# Nanobody mutations at a mixed polar and apolar site on D-ribose pyranase

The site on D-ribose pyranase poses a problem of mixed chemistry: charged side chains, mostly glutamates, lie beside apolar ones on neighboring strands and helices. A binder must cover the apolar surface without stranding those charges. Every structure and outcome described here is a model prediction, and none is an experimental measurement.

Target sequence: MLKGGILNGQLLRVLGETGHKDLLLVSDAGMPLPKDVERVDLSLVPGIPAYTDVLQAVVDDIMVEKAFLAEEVKTISPKMHAKILEILKPTGCEIEYVPHVELKQIMQTTRACIRSGEFTGYANVILQAGVSYGGDAER

Starting nanobody: QVQLVESGGALVQPGGSLRLSCAASGFTPGMKSMRWYRQAPGKEREWVAGMNLVVDLISYEDSVKGRFTISRDDARNTVYLQMNSLKPEDTAVYYCNVSSRGSYWGQGTQVTVSS

Predicted starting complex, target first:
Amino acid sequence: MLKGGILNGQLLRVLGETGHKDLLLVSDAGMPLPKDVERVDLSLVPGIPAYTDVLQAVVDDIMVEKAFLAEEVKTISPKMHAKILEILKPTGCEIEYVPHVELKQIMQTTRACIRSGEFTGYANVILQAGVSYGGDAER
Amino acid sequence: QVQLVESGGALVQPGGSLRLSCAASGFTPGMKSMRWYRQAPGKEREWVAGMNLVVDLISYEDSVKGRFTISRDDARNTVYLQMNSLKPEDTAVYYCNVSSRGSYWGQGTQVTVSS
């Protein structure tokens, strides 16, 4: 039995297969997910799992260099927006805001989409994976 | 200071072509994501095309796909919208937009497609 952290086997495999620059979507329950992208559906019932619990678990287990958020989340769901920023802050990732329509285009290129049970609108982040090494590059 | 300046809007006949330009300055280390919107009189502003260099993706609204082409000049921090086979329904003010922590908009350039 795992000691803690992520227990879901599909999610563990997806994260283990994630390389530098790969994209992962962590979505609310209502996002129209891409047909041809692997779906890790964690949703159980409305609100469970909460978006913030799923996002926190993912960012604890991968290096994140960049995150894409919908511009609309700032004004429509400001409390959720603030919670997302608190989760992302320790990663040091660059945050880019894009129109929601562009976020839906970018999600077509993700290696996987991880669906929460979250009913709050615009609770969607595309994470770009980073690396834990670098800085002292060989010539 | 962030500045976006659109140009190239004109009056053209149906079937004609135009090339819009958006010159950007004040983005350090440079533009990574840029897009075009348009707004017809009495309508909400609609997304037309986007270019995201971080994920190497160019995308278009369905009604312009195959007719419009977004491109850029890296040296000049300028993005273009080549508009071919123009239709009366393409008549609008066209805006360049870059967003990061906030949204930055140009003043717009008028495109009119009419006989």
């Amino acid at each position: 039995m795992l000691k803690g952290g992520i227990l879901n086997g599909q999610l563990l495999r997806v994260l283990g297969e994630t390389g530098h620059k790969d994209l992962l979507l962590v979505s609310d329950a209502g996002m129209p997910l891409p047909k041809d992208v692997e779906r890790v559906d964690l949703s159980l019932v409305p609100g469970i799992p909460a978006y913030t619990d799923v996002l926190q678990a993912v960012v604890d287990d991968i290096m994140v260099e960049k995150a894409f958020l919908a511009e609309e989340v700032k004004t429509i769901s400001p409390k959720m927006h603030a919670k997302i920023l608190e989760i992302l802050k320790p990663t040091g990732c660059e945050i880019e805001y894009v129109p929601h329509v562009e976020l839906k285009q970018i999600m077509q290129t993700t290696r996987a989409c991880i669906r929460s049970g979250e009913f709050t609108g615009y609770a969607n982040v595309i994470l770009q994976a980073g690396v834990s090494y670098g800085g002292d590059a060989e010539r | 200071q962030v500045q976006l300046v659109e140009s190239g809007g004109a009056l053209v006949q149906p079937g004609g072509s135009l090339r819009l330009s958006c010159a950007a300055s004040g983005f350090t280390p440079g533009m990574k994501s840029m897009r075009w919107y348009r707004q017809a009189p009495g309508k909400e502003r609609e997304w037309v095309a986007g270019m995201n260099l971080v994920v190497d993706l160019i995308s278009y609204e369905d009604s312009v796909k195959g007719r419009f082409t977004i491109s850029r000049d890296d040296a000049r921090n300028t993005v273009y919208l080549q508009m071919n086979s123009l239709k009366p329904e393409d008549t609008a003010v066209y805006y360049c937009n870059v967003s990061s922590r906030g949204s930055y908009w140009g003043q717009g350039t008028q495109v009119t497609v009419s006989s």

Numbering runs sequentially along each chain, without an antibody scheme. All mutations are in the binder, and each trial is compared with the parent, the best design up to that point.

## 1. S33D and V55I

Binder Ser33, in CDR1, hydrogen-bonds to target Glu96, while Val55, in CDR2, rests against target Leu23, Phe68 and Ile106. Once S33D and V55I are introduced, the predicted interaction weakens sharply. No reliable pose emerges. An acid facing Glu96 or extra bulk at position 55 could be responsible, and the starting design remains the parent.

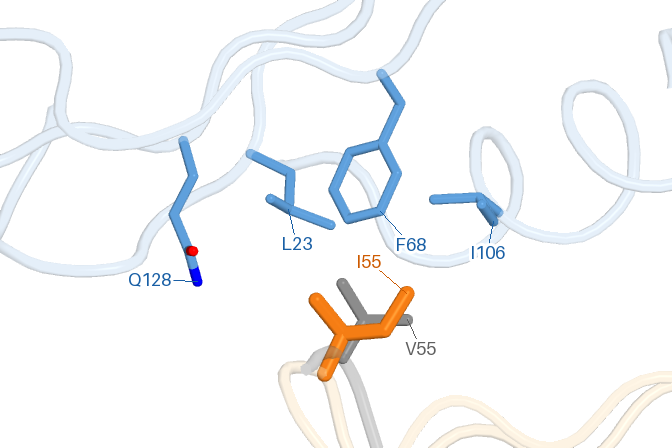
V55I near target Leu23, Phe68, Ile106 and Gln128, with the old side chain gray, the new one orange and target residues blue. Throughout, dashed lines are the polar contacts of just the one model drawn; only those that persist from model to model count as bonds in the text.

## 2. V54D

Binder Val54, in CDR2, lies against target Lys66 and Phe68. The V54D substitution enhances predicted affinity. Asp54 forms a salt bridge with Lys66, which apparently outweighs the like charge of nearby target Glu96. V54D is carried forward.

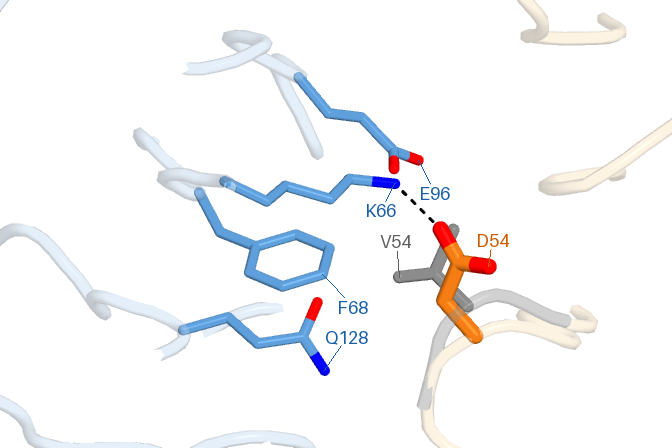
V54D with target Lys66, Phe68, Glu96 and Gln128.

## 3. S33Y and S59N

Binder Ser33 bonds to target Glu96, and Ser59, in CDR2, touches target Gln105. Introducing S33Y and S59N brings a steep decline in modelled binding. The complex cannot be placed with confidence. A tyrosine ring may be too large for the serine's space, although Asn59 could also contribute. The parent is kept.

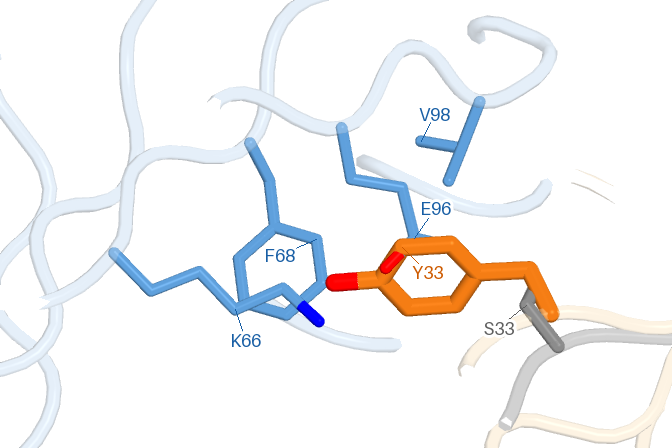
S33Y laid onto the parent's pose, with target Lys66, Phe68, Glu96 and Val98.

## 4. V55D

In this parent, binder Val55 contacts target Phe68 and Ile106. If tested, V55D is expected to come out far behind the parent. It yields no dependable pose, probably because a carboxylate would give up water against an apolar surface and get little in return. Valine stays.

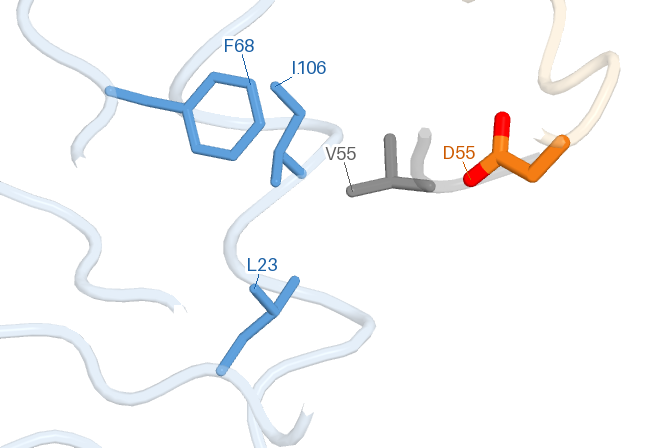
V55D laid onto the parent's pose, with target Leu23, Phe68 and Ile106.

## 5. V55N and L57H

Binder Val55 meets target Phe68 and Ile106, and its CDR2 neighbor Leu57 lies along the helix at target Gln105 and Ile106. V55N with L57H makes predicted binding much weaker. The binding geometry becomes uncertain. Both mutations put polar groups where aliphatic side chains cover Ile106, a plausible shared cause, and neither is retained.

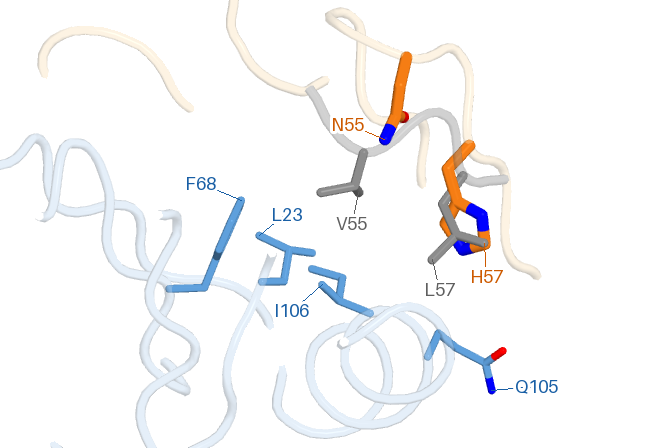
V55N and L57H laid onto the parent's pose, with target Leu23, Phe68, Gln105 and Ile106.

## 6. G30S and N52L

Binder Gly30, in CDR1, has no consistent target contact, whereas Asn52, in CDR2, hydrogen-bonds to target Glu96. For the G30S/N52L variant, the computed verdict is a greatly improved binder.

Ser30 remains off the interface, while Leu52 trades the hydrogen bond for packing against target Glu102 and Ile106. Binder Tyr37 takes over from Arg35 against target Pro99, and binder Lys32 loses both a salt bridge to target Glu94 and an unfavorable approach to target Lys66. Added apolar burial by leucine is the likeliest explanation, though neither mutation is tried alone. Both are carried forward.

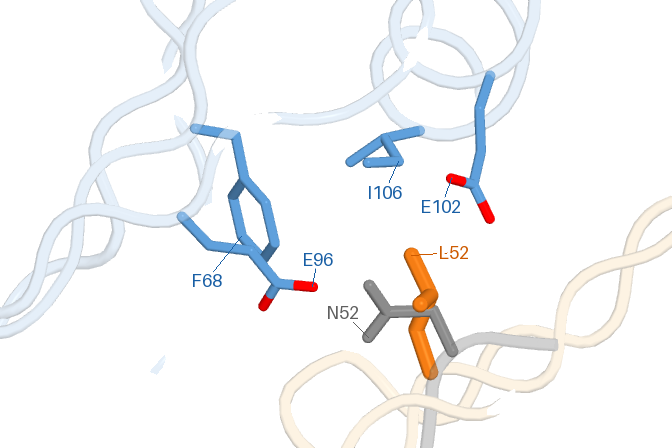
N52L with target Phe68, Glu96, Glu102 and Ile106.

## 7. S33D

Binder Ser33 still hydrogen-bonds to target Glu96. Once S33D is introduced alone, the modelled interaction weakens. Asp33 reaches target Lys66 for a salt bridge but also presses against Glu96, which binder Ser99 now touches too. Replacing a hydrogen bond with adjacent negative charges seems to cost more than the bridge returns. Serine stays.

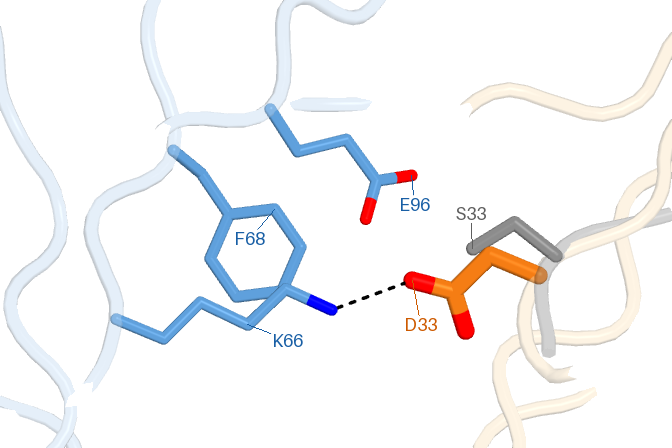
S33D with target Lys66, Phe68 and Glu96.

## 8. M31E and S33D

Binder Met31, in CDR1, makes no lasting target contact, and Ser33 bonds to target Glu96. The M31E/S33D substitution greatly reduces predicted affinity. Asp33 behaves as in trial 7, and Glu31 finds no steady partner. The larger loss points to M31E, perhaps through added negative charge or altered loop shape, but the contacts do not explain it. The parent stands.

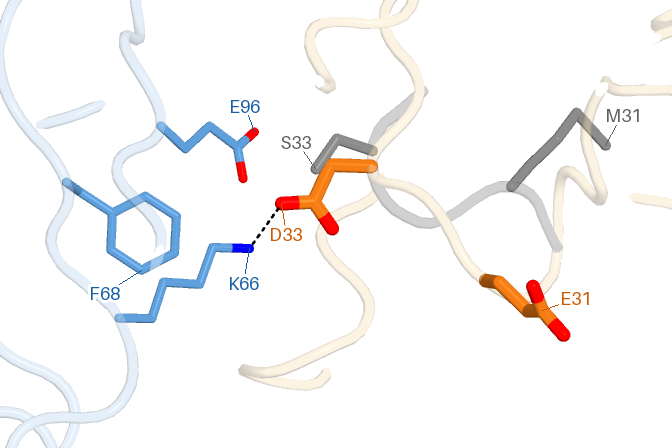
M31E and S33D with target Lys66, Phe68 and Glu96.

## 9. D54S and S59E

Binder Asp54 pairs with target Lys66, sits near target Glu94 and Glu96, and makes a backbone hydrogen bond to target Gln128. Binder Ser59 touches target Gln105. Introducing D54S and S59E gives a decline in predicted binding.

Ser54 offers Lys66 only a hydrogen bond and loses the Gln128 link, while Glu59 keeps the Gln105 contact. Binder Val55 shifts from target Leu23 to Ile106, and binder Arg35 replaces Tyr37 at target Pro99. The lost salt bridge is a likely cause, consistent with trial 2, though Glu59 may share responsibility. Neither mutation is kept.

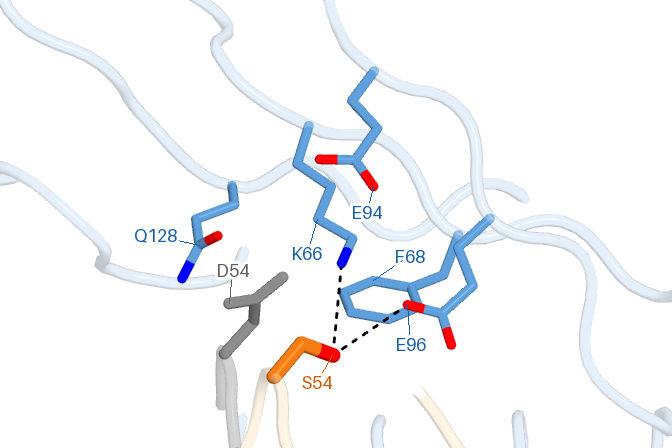
D54S with target Lys66, Phe68, Glu94, Glu96 and Gln128.

## 10. G50N and V55Y

Binder Gly50, in CDR2, only grazes target Glu102, and Val55 now sits against target Leu23 and Phe68. If tested, G50N with V55Y should fall well behind the parent, according to the prediction. No convincing pose is found. Both mutations add volume at the interface, so crowding is plausible. The parent is unchanged.

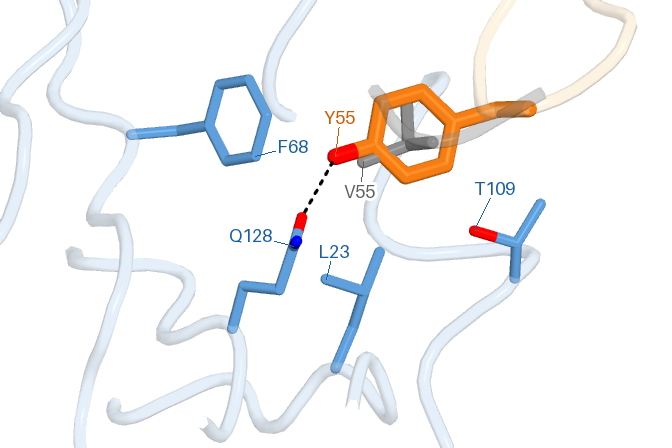
V55Y with target Leu23, Phe68, Thr109 and Gln128.

## 11. V55Y and S59V

Binder Val55 covers target Leu23 and Phe68, and Ser59 meets target Gln105. V55Y with S59V makes modelled binding far weaker.

Both new residues keep those contacts, and Tyr55 adds a hydrogen bond to target Gln128. However, binder Asp54 loses its bridge to target Lys66, and binder Tyr37 leaves target Pro99. The large ring may displace the neighboring loop, although an effect of Val59 cannot be excluded. Both mutations are dropped.

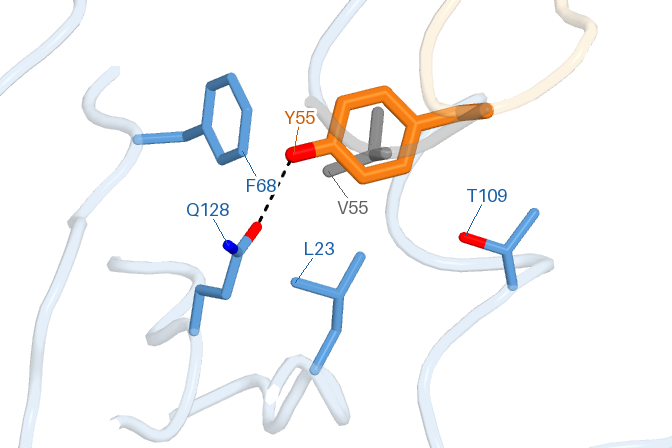
V55Y with target Leu23, Phe68, Thr109 and Gln128.

## 12. R35I and L57P

Binder Arg35, at the edge of CDR1, forms salt bridges with target Glu96 and Glu102, and Leu57 contacts target Gln105 and Ile106. The computed verdict on R35I/L57P is a severely impaired binder. Its pose is unresolved. Isoleucine cannot compensate the glutamates, and proline may distort CDR2 while covering less of the helix, so either could account for the loss. The parent is retained.

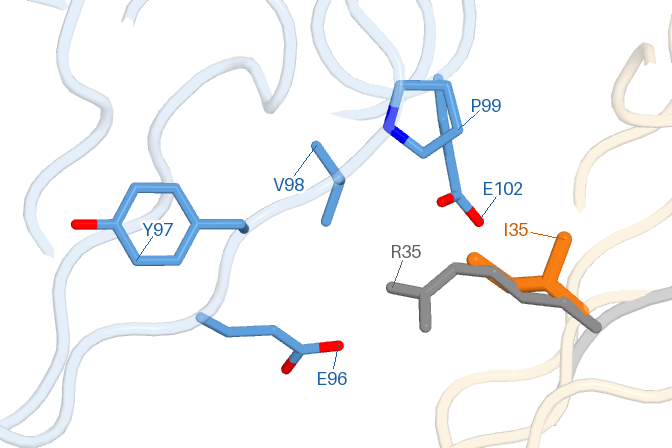
R35I laid onto the parent's pose, with target Glu96, Tyr97, Val98, Pro99 and Glu102.

## 13. R35M and D54Y

Binder Arg35 bridges target Glu96 and Glu102, while Asp54 pairs with target Lys66. Once R35M and D54Y are introduced, the predicted interaction weakens greatly. No trustworthy pose remains. Neither methionine nor tyrosine carries a charge, so the loss of ion pairing at both positions is the probable reason. Neither is adopted.

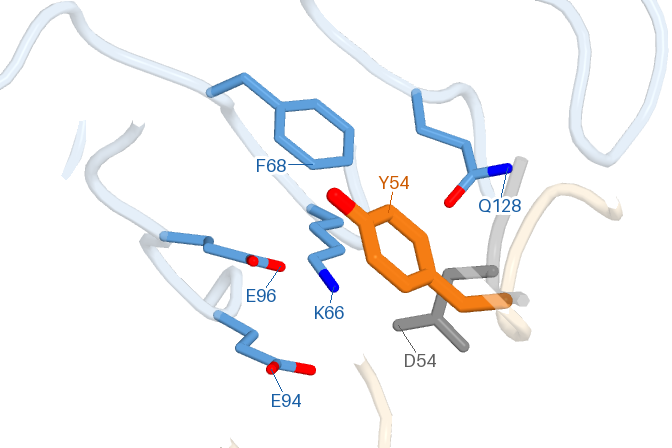
D54Y laid onto the parent's pose, with target Lys66, Phe68, Glu94, Glu96 and Gln128.

## 14. S100R

Binder Ser100, in CDR3, makes only marginal contact with target Glu94. The S100R substitution is roughly neutral with respect to predicted affinity. Arg100 also just brushes Glu94 and forms no salt bridge, suggesting that an opposite charge adds little unless it is positioned to pair. The parent stays.

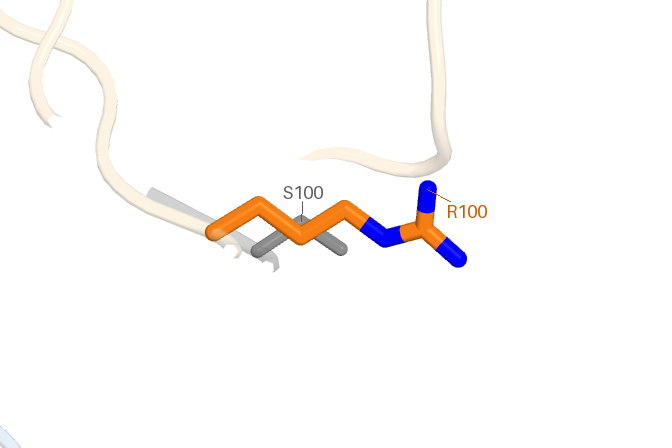
S100R, with no target residue close enough to be drawn.

## 15. D56P and S100R

Binder Asp56, in CDR2, has no stable target contact, and Ser100 skims target Glu94. Introducing D56P and S100R brings an improvement in predicted binding.

Neither new residue steadily touches the target. Binder Ser99 gains contact with target Glu96, and binder Leu52 loses contact with target Glu102. Since S100R alone is neutral, the gain appears to need D56P, possibly in concert with the arginine. Proline may stiffen the loop between Val55 and Leu57, or removing an acid may suit this acidic site, but the contacts do not settle the question. Both mutations are kept.

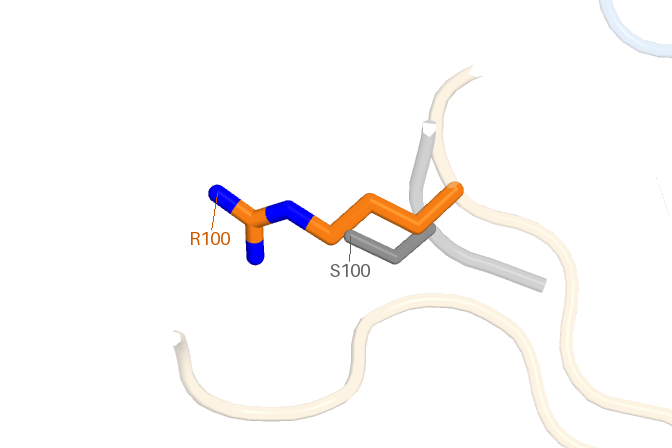
S100R, shown without target residues because none lies near enough.

## What the target favors

The best design combines G30S, N52L, V54D, D56P and S100R. It is predicted to bind far better than the starting nanobody, with a confidently modelled interface.

Final sequence: QVQLVESGGALVQPGGSLRLSCAASGFTPSMKSMRWYRQAPGKEREWVAGMLLDVPLISYEDSVKGRFTISRDDARNTVYLQMNSLKPEDTAVYYCNVSRRGSYWGQGTQVTVSS

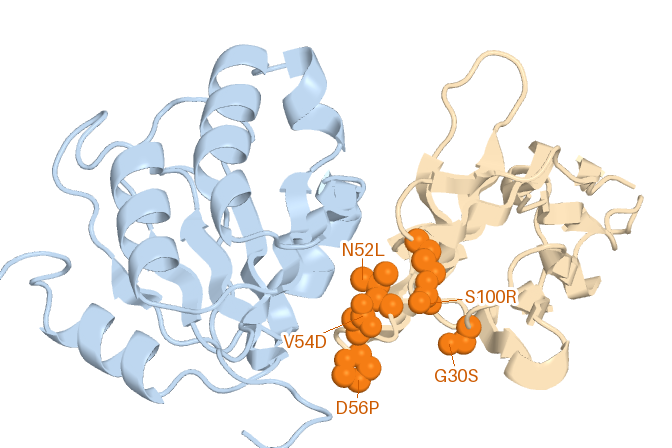
The final complex, with the target pale blue, the binder pale orange and side chains that differ from the start as orange spheres.

The predictions favor charges matched to specific partners: arginine at binder position 35 for target Glu96 and Glu102, and aspartate at 54 for target Lys66. Position 33 does best as a small, neutral hydrogen-bond donor to Glu96.

They also favor aliphatic side chains over the apolar surface. Binder Leu52 and Leu57 cover target Ile106, and compact Val55 fits against target Leu23, Phe68 and Thr109. Framework Tyr37 and Trp47 extend the interface around target Pro99, although neither is varied here. Binder Ser59 is retained against target Gln105, and proline at 56 appears to help indirectly.

The changes to avoid, on these predictions, are added acids at 31 or 33, a charge at 55, and probably polar or bulkier residues there. Variants that remove the charge at 35 or 54, or replace Leu57, also fare worse, though always alongside a second mutation.